# Substitutions in a nanobody against a Chloroflexota SCP2 domain-containing protein

Target, an SCP2 domain-containing protein (possibly one domain of it): MVTPRYFPPKELLRSAAMSRSRDDIARLFPEMVARFDPQKAEGINANVQFDLAGENGGLYWLKIADQQATLGEGRIENPKMTVRGAADDFAALAHGELNPMQAFMSGRIKIQGDMGLALRFMNMFNLG

Starting nanobody: QLQLQESGPGLVKPSETLSLTCTVSGGSVSDSSAIWSWIRQPPGKGLEWIGHIDSSGKPYYNPSLKNRVTISVDTSKNQFSLKLSSVTAADTAVYYCARIDTGKFAPPSRGQGTLVTVSS

Backbone model:
């Protein structure tokens, strides 16, 4: 009887699905920053708060200033906007599986604050 | 009971201006906690934001539509409107108007939508 022992598909799929850890969710933010277009951020100085719900969620922030984007964990002071949603929905947005405007219009992603910034945010990070 | 209703021609010729009006009832377009938005969905594609206007009359537009968009408010009729100039077949879509509350984590309220076809 021959048993394949190298890469059972079930273990690989479980590992990928089960590896959606807090670290995997946190990694979405550097990936978003990597898409940042400084030319589209001219004149913007803003703090943005992200509030990701669920077991592997958390608090993340982004500061846009001087055509640069920096990120961190926790709460930031005086956010111009706060984006709230489930960590899994943020992952779907990052992977192109969920349209950002659809997510907002359906309430899967909720935004409070400066909506002008929210819409420019999509362009600054080449989202949507 | 807020209600939003889109109105305007369902057929527009290429190169002309698409013009829509949203009539608001059960609320006021002057509401300082709200912005008033236009969105669209081309056939088989995702939702696309067109722009919005705040209670002070300041508009914000999707840069991908460049300078083709004008959004305005008529407080006397409790309406806001969309003009999209120089249309092509790519502008064929279902158009929605919406109210977004900026002070709360509430989903937007939107109208039923109206199909606008750009065709010769």
């Amino acid at each position: 009887m021959v048993t394949p022992r190298y890469f059972p598909p079930k273990e690989l799929l479980r590992s990928a699905a089960m590896s959606r850890s807090r670290d995997d969710i946190a990694r979405l933010f550097p990936e978003m920053v990597a898409r940042f277009d400084p030319q589209k951020a001219e004149g913007i100085n803003a703090n943005v708060q992200f509030d990701l719900a669920g077991e592997n969620g958390g608090l993340y922030w982004l500061k846009i200033a001087d055509q640069q984007a920096t990120l961190g964990e926790g709460r930031i002071e005086n956010p111009k906007m706060t984006v709230r949603g489930a960590a899994d929905d943020f992952a779907a947005l990052a992977h192109g599986e969920l349209n950002p405007m659809q997510a907002f219009m359906s309430g899967r992603i909720k935004i409070q604050g400066d909506m002008g910034l929210a819409l420019r945010f999509m362009n600054m990070f080449n989202l949507g | 009971q807020l209600q939003l209703q889109e109105s305007g021609p369902g057929l527009v010729k290429p190169s002309e201006t698409l013009s829509l009006t949203c009539t608001v009832s059960g609320g006021s377009v002057s509401d300082s906690s709200a912005i008033w938005s236009w969105i669209r969905q081309p056939p088989g594609k995702g939702l696309e934001w067109i722009g919005h206007i705040d209670s002070s009359g300041k508009p914000y537009y999707n840069p991908s539509l460049k300078n083709r968009v004008t959004i305005s408010v008529d407080t006397s009729k409790n309406q806001f409107s969309l003009k999209l100039s120089s249309v092509t077949a790519a502008d064929t879509a279902v158009y929605y108007c919406a109210r977004i509350d900026t002070g709360k984590f509430a989903p937007p309220s939107r109208g039923q939508g109206t199909l606008v076809t750009v065709s010769s």

The site combines a largely hydrophobic helical surface (target Met101, Phe104, Met105, Met115 and Leu119, with Arg120 nearby) and strands carrying Thr82, Arg84 and Lys110 to Gln112. The nanobody meets the helices with its framework and all three CDRs, while CDR3 also reaches the strands.

All structures and binding effects here are computed, and none comes from experiment. Numbering is sequential along each chain rather than by an antibody scheme. Substitutions are always in the binder, and each mutant is built on and compared with the baseline, the best design so far.

## F105D + P108M

This pair is predicted to be strongly deleterious. In the baseline's CDR3, Phe105 lies against target Thr82, Arg84, Lys110, Ile111 and Gln112, while Pro108 rests on target Phe104 and Met105. The mutant has no reliable pose, perhaps because both rings are gone.

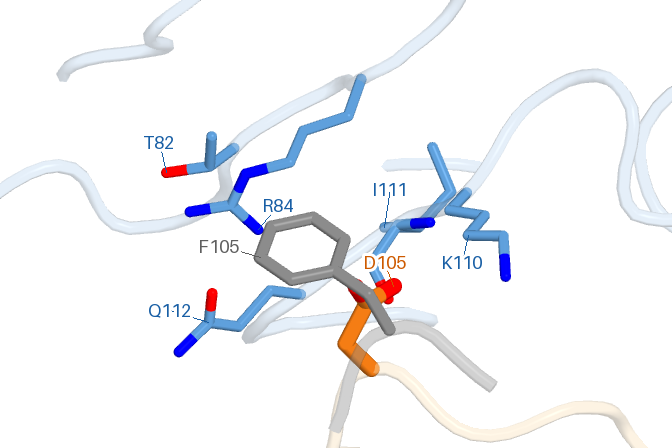
F105D, with the old side chain gray, the new one orange, and target Thr82, Arg84 and Lys110 to Gln112 blue. Here and below, any dashes link polar atoms that lie close in one sampled model; the description keeps to bonds found in a majority of the models.

## I100E + P107S

The predicted effect is strongly negative. Binder Ile100 normally contacts target Phe104 and Met115, and binder Pro107 meets target Gly107. The mutant cannot be placed confidently; burying a carboxylate among hydrophobic groups is a likely cost.

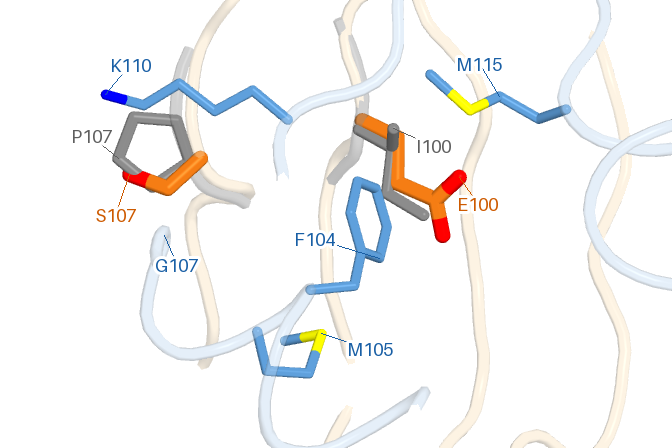
I100E + P107S with target Phe104, Gly107 and Met115.

## I35F + P108W

This mutant underperforms by a wide margin in silico. Ile35, in CDR1, originally touches target Met115. Both replacements are bulky aromatics that may crowd the helical surface, though no dependable pose confirms this.

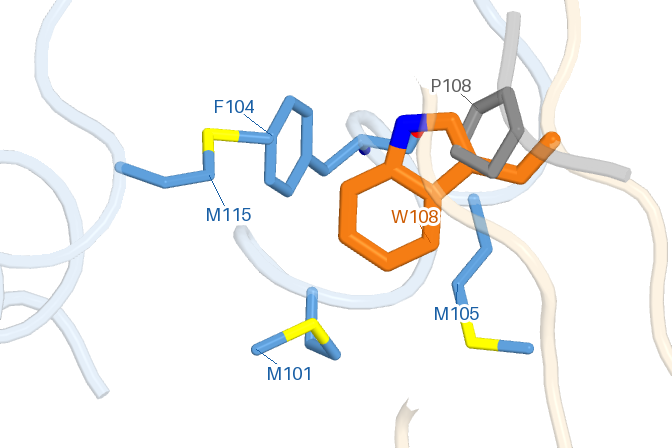
P108W with target Met101, Phe104, Met105 and Met115.

## P107L + P108W

Replacing both prolines is predicted to be highly deleterious. The binding geometry becomes uncertain. Proline restricts the backbone, so the original pair may shape CDR3 against target Phe104, Met105 and Gly107.

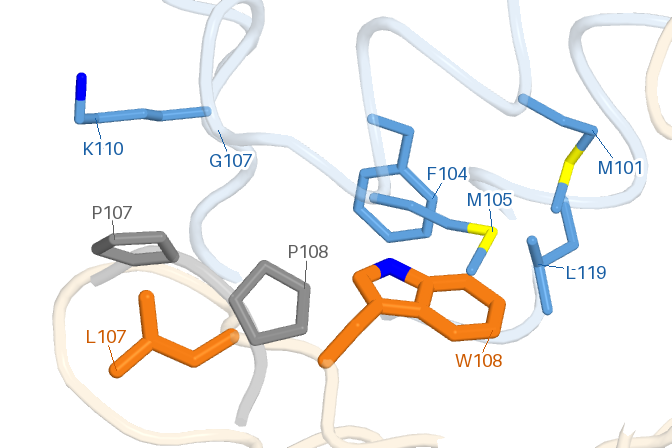
P107L + P108W near target Phe104, Met105 and Gly107.

## F105W + P108M

These substitutions have a large negative predicted effect. Binder position 105 stays aromatic and 108 stays nonpolar, yet no convincing pose emerges. Shape may matter as well as chemical class.

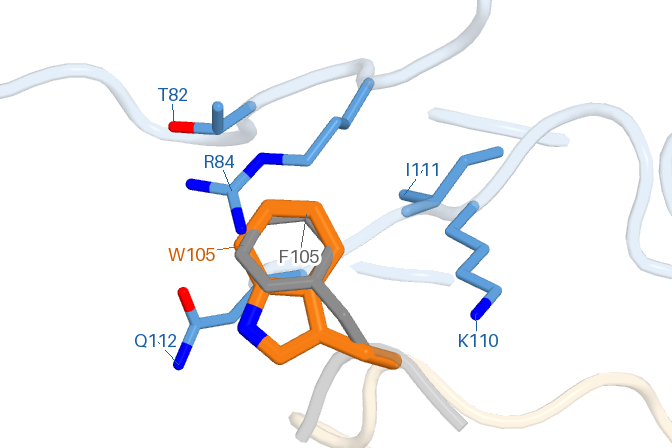
F105W with target Thr82, Arg84 and Lys110 to Gln112.

## H52E + F105H

In silico, this mutant falls far below the baseline. His52, in CDR2, originally lies on target Met115 and Leu119, unlikely partners for glutamate, while F105H offers the strands a smaller, more polar ring. The new contacts cannot be assigned reliably.

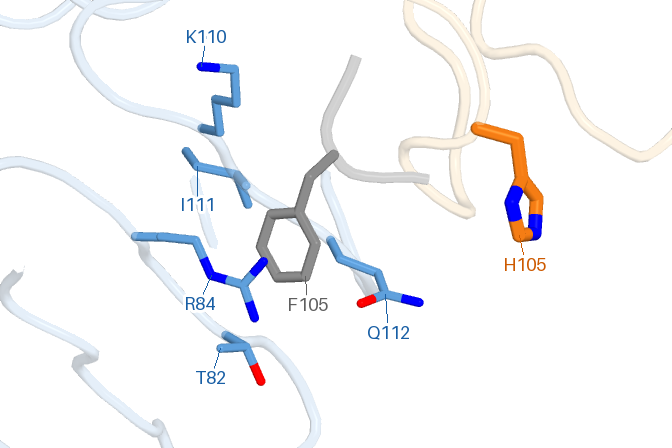
F105H laid onto the baseline pose, with target Thr82, Arg84 and Lys110 to Gln112.

## I35L + P108L

The two leucines are predicted to be deleterious. Neither keeps a stable target contact, and binder Pro107 now meets target Phe104 and Met105. CDR3 appears to shift: its Thr102 and Gly103 lose backbone hydrogen bonds to target Gly113 and Gln112, respectively, and its Phe105 leaves target Thr82.

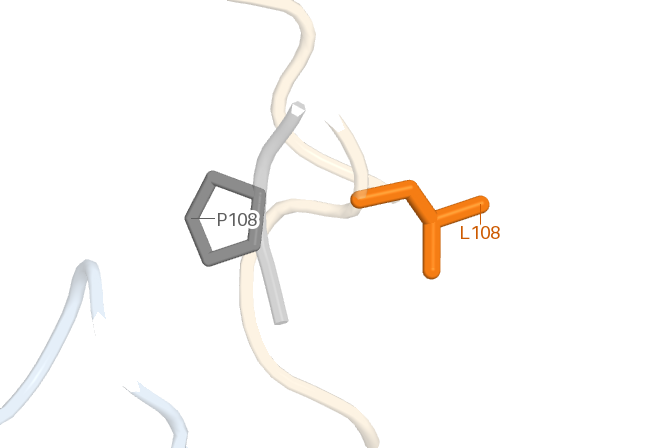
P108L with the old binder laid onto the new pose and no target residue near enough to draw.

## A98S + P108E

The predicted effect is sharply negative. Ala98, at the base of CDR3, only grazes target Met105, whereas P108E puts a charge where proline met target Phe104 and Met105. That mismatch is a plausible cause, but the mutant's pose is unresolved.

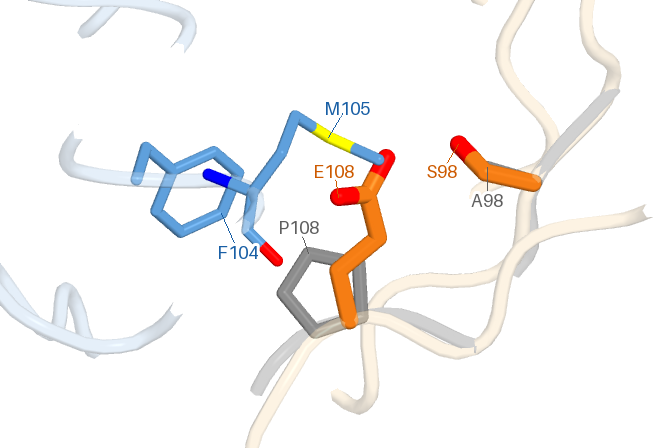
A98S + P108E laid onto the baseline pose, with target Phe104 and Met105.

## I35M + P108L

This combination greatly underperforms in silico. It yields no trustworthy pose. Since it differs from I35L + P108L only at binder position 35, methionine seems less suitable there than leucine in this background.

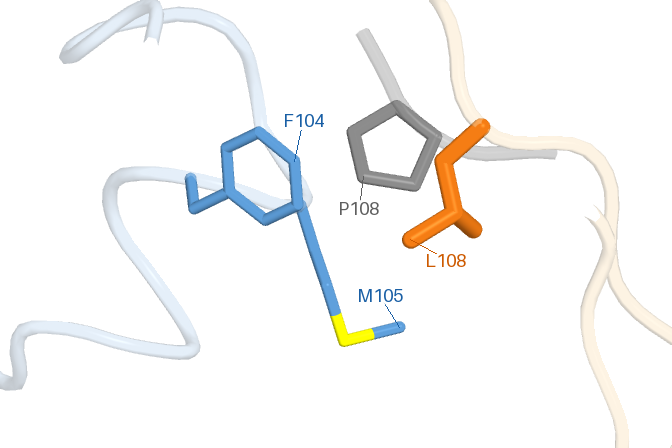
P108L with target Phe104 and Met105.

## Y60D

Y60D is predicted to be beneficial. In CDR2, Tyr60 rested against target Gly116; aspartate instead forms a salt bridge with target Arg120. Pairing charges beside the hydrophobic patch probably explains the gain. Y60D joins the baseline.

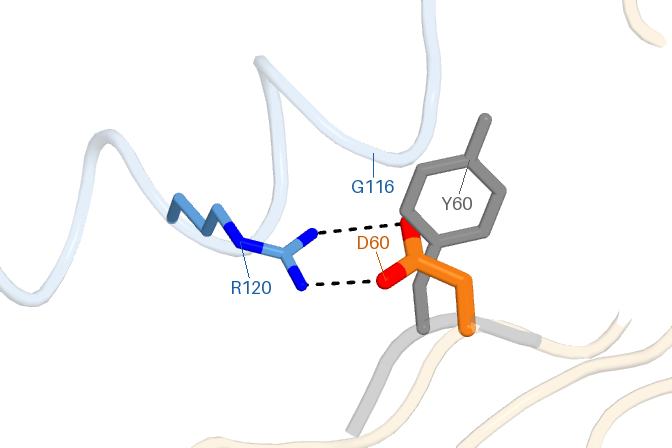
Y60D with target Gly116 and Arg120.

## G103E + F105V

This mutant outperforms the baseline in silico. Binder Glu103 loses glycine's backbone hydrogen bond to target Gln112 and finds no steady partner, while Val105 keeps only target Lys110 and Gln112. Binder Pro107 gains contact with target Gly107, but binder Leu47, His52 and Thr102 lose their links to target Met105, Met115 and Gly113, respectively. The contacts do not explain the improvement. Both substitutions are carried forward.

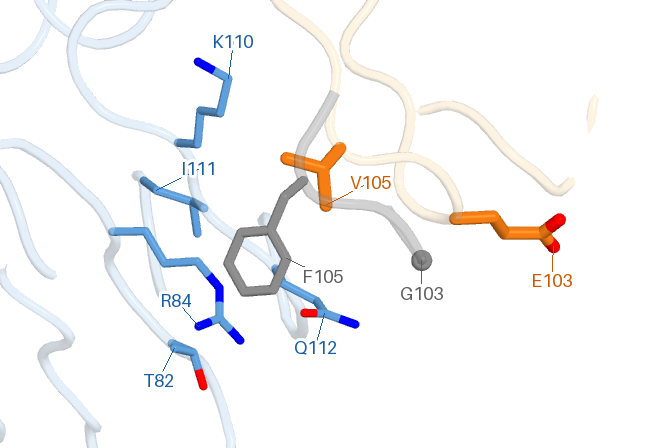
G103E + F105V with target Thr82, Arg84 and Lys110 to Gln112.

## P107T + P108F

The pair is predicted to be strongly deleterious. Binder Phe108 reaches target Met101 as well as Phe104 and Met105, and binder Ala106 gains a backbone hydrogen bond with target Ile111. However, binder Thr107 loses target Gly107, and binder Val105 loses target Gln112. The added packing may come at the expense of loop shape.

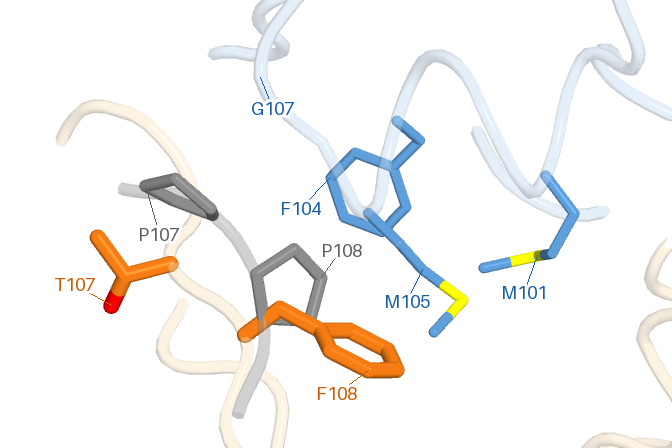
P107T + P108F with target Met101, Phe104, Met105 and Gly107.

## I35D + P107S

Here the predicted effect is large and negative. Binder Asp35 only brushes target Met115, and binder Ser107 scarcely reaches target Ser106 and Gly107. Both polar replacements loosen the packing, and aspartate may also shed water without gaining a partner.

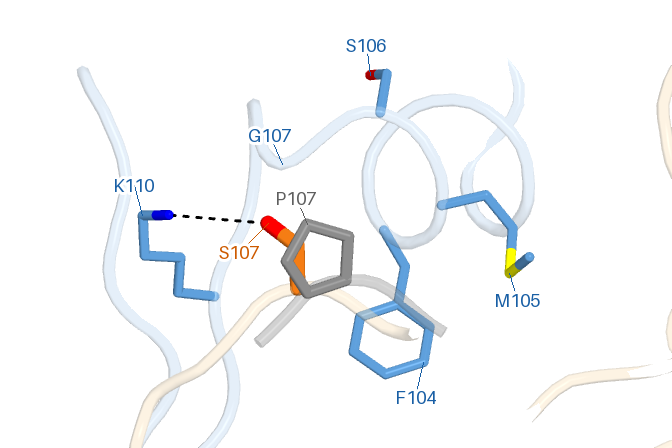
P107S with target Ser106, Gly107 and their neighbors.

## I35V + V105F

The predicted effect is positive. Binder Val35 keeps target Met115, and the restored Phe105 regains target Thr82, Arg84 and Ile111. In the framework, Leu47 recovers target Met105 and Trp49 adds target Met115 and Ala118. Fuller packing probably helps, though neither substitution can be credited alone. Both enter the baseline.

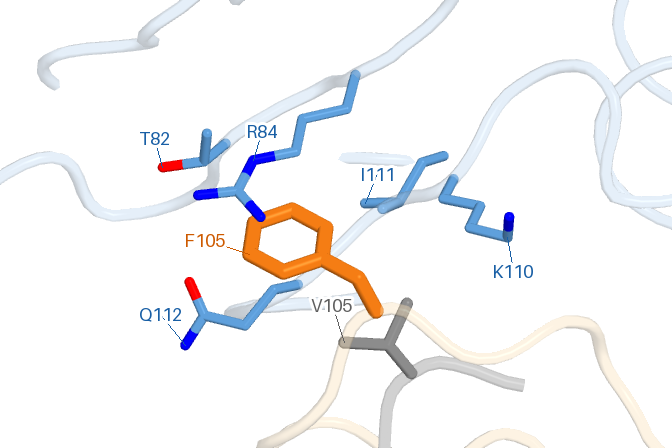
V105F with target Thr82, Arg84 and Lys110 to Gln112.

## P107N

P107N underperforms in silico. Asparagine exchanges proline's packing against target Gly107 for a hydrogen bond to target Lys110. That bond competes with water and may not repay the lost fit and rigidity.

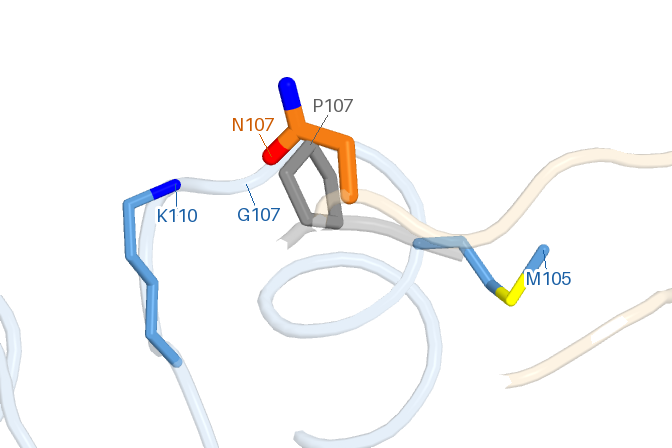
P107N with target Met105, Gly107 and Lys110.

## T102Y + F105Y

The two tyrosines are predicted to be highly deleterious. Binder Tyr102 keeps the baseline's backbone bond to target Gly113 and adds target Met115. Binder Tyr105 retains the strand contacts and hydrogen-bonds to target Gln112, as does the backbone of binder Glu103. Binder Trp49 loses target Ala118 and binder Asp60 loses target Gly116, but these changes hardly explain so large a drop.

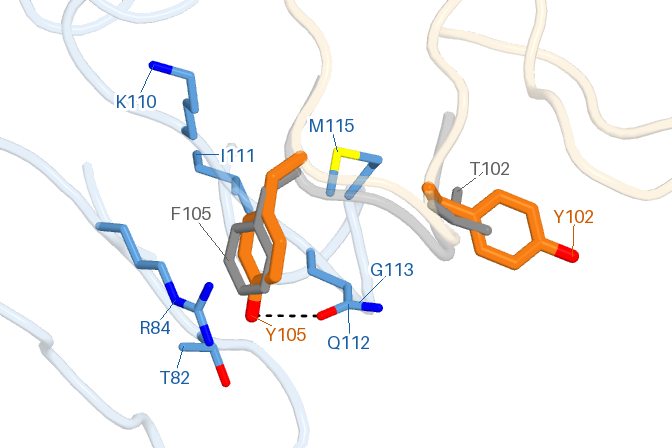
T102Y + F105Y with target Arg84, Gln112, Gly113 and Met115.

## D60M + T102A

This mutant underperforms severely in silico. Binder Met60 still touches target Gly116 but cannot form the salt bridge with target Arg120, while binder Ala102 preserves the backbone bond to target Gly113. The lost charge pair is the likelier cause, although T102A may contribute.

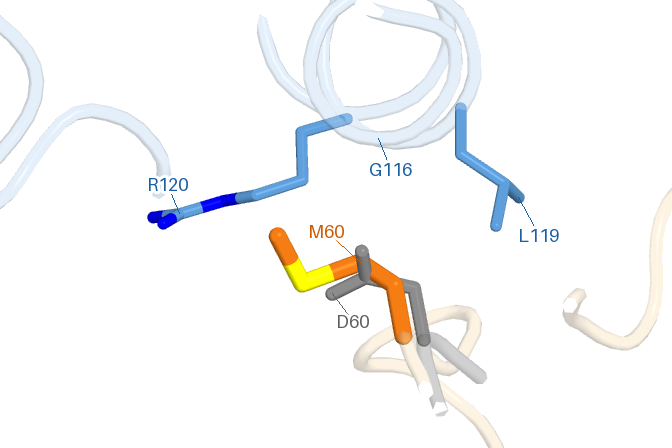
D60M with target Gly116, Leu119 and Arg120.

## A98Y

The predicted effect of A98Y is strongly negative. Tyrosine packs against target Met105, which alanine only skimmed. Binder Leu47 and Glu103 gain backbone hydrogen bonds to target Asn99 and Gln112, and binder His52 meets target Leu119. Yet binder Trp49 loses target Met115 and Ala118, suggesting that the added bulk disturbs how the framework sits.

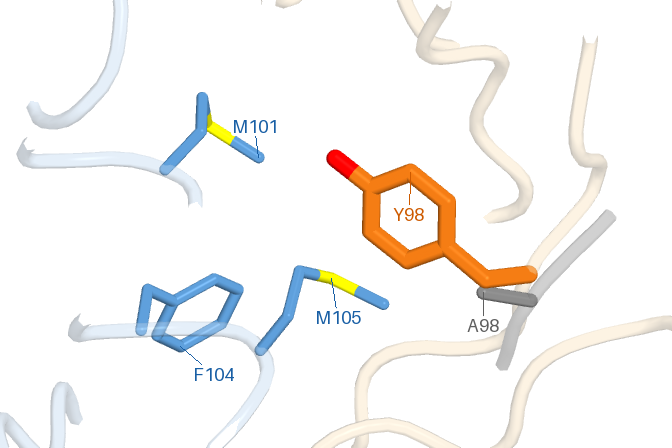
A98Y with target Met101, Phe104 and Met105.

## The final design: I35V + Y60D + G103E

The best design overall far outperforms the start in silico and has a confidently modelled interface.

Final sequence: QLQLQESGPGLVKPSETLSLTCTVSGGSVSDSSAVWSWIRQPPGKGLEWIGHIDSSGKPDYNPSLKNRVTISVDTSKNQFSLKLSSVTAADTAVYYCARIDTEKFAPPSRGQGTLVTVSS

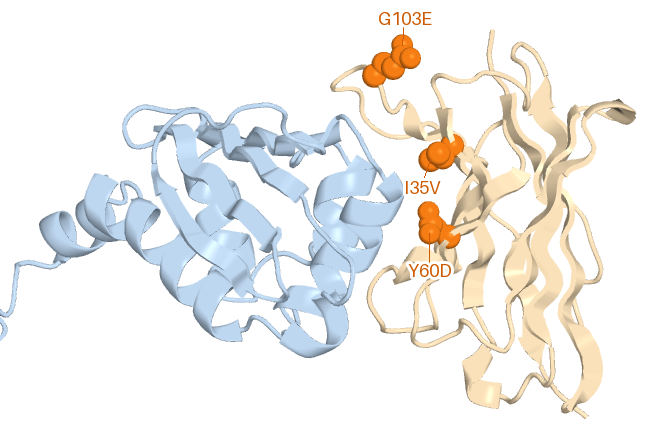
The final complex, with the target pale blue, the binder pale orange and the side chains of I35V + Y60D + G103E as orange spheres.

## What this target wants from a binder

The predictions favor close, mostly nonpolar packing on the target's methionine-rich helices, supplied by binder Val35, His52, Ile100 and Pro108 together with framework Ile39, Leu47, Trp49 and Arg110. Beside that patch, they favor aspartate at binder position 60 to pair with target Arg120, the only gain traced to a single substitution.

In CDR3, the preferred design lays Phe105 across the target strands, although valine also appears there in an improved mutant. Binder Thr102 bonds through its backbone to target Gly113, and proline is favored at 107, against target Gly107. Binder Glu103 is retained without a clear role.

The predictions argue against charges facing the hydrophobic patch, a bulky ring at binder position 98, and replacing either CDR3 proline, though the evidence on those charges and on Pro108 comes only from paired substitutions. Extra contacts alone do not ensure better predicted binding: they need to suit the fit of the whole interface.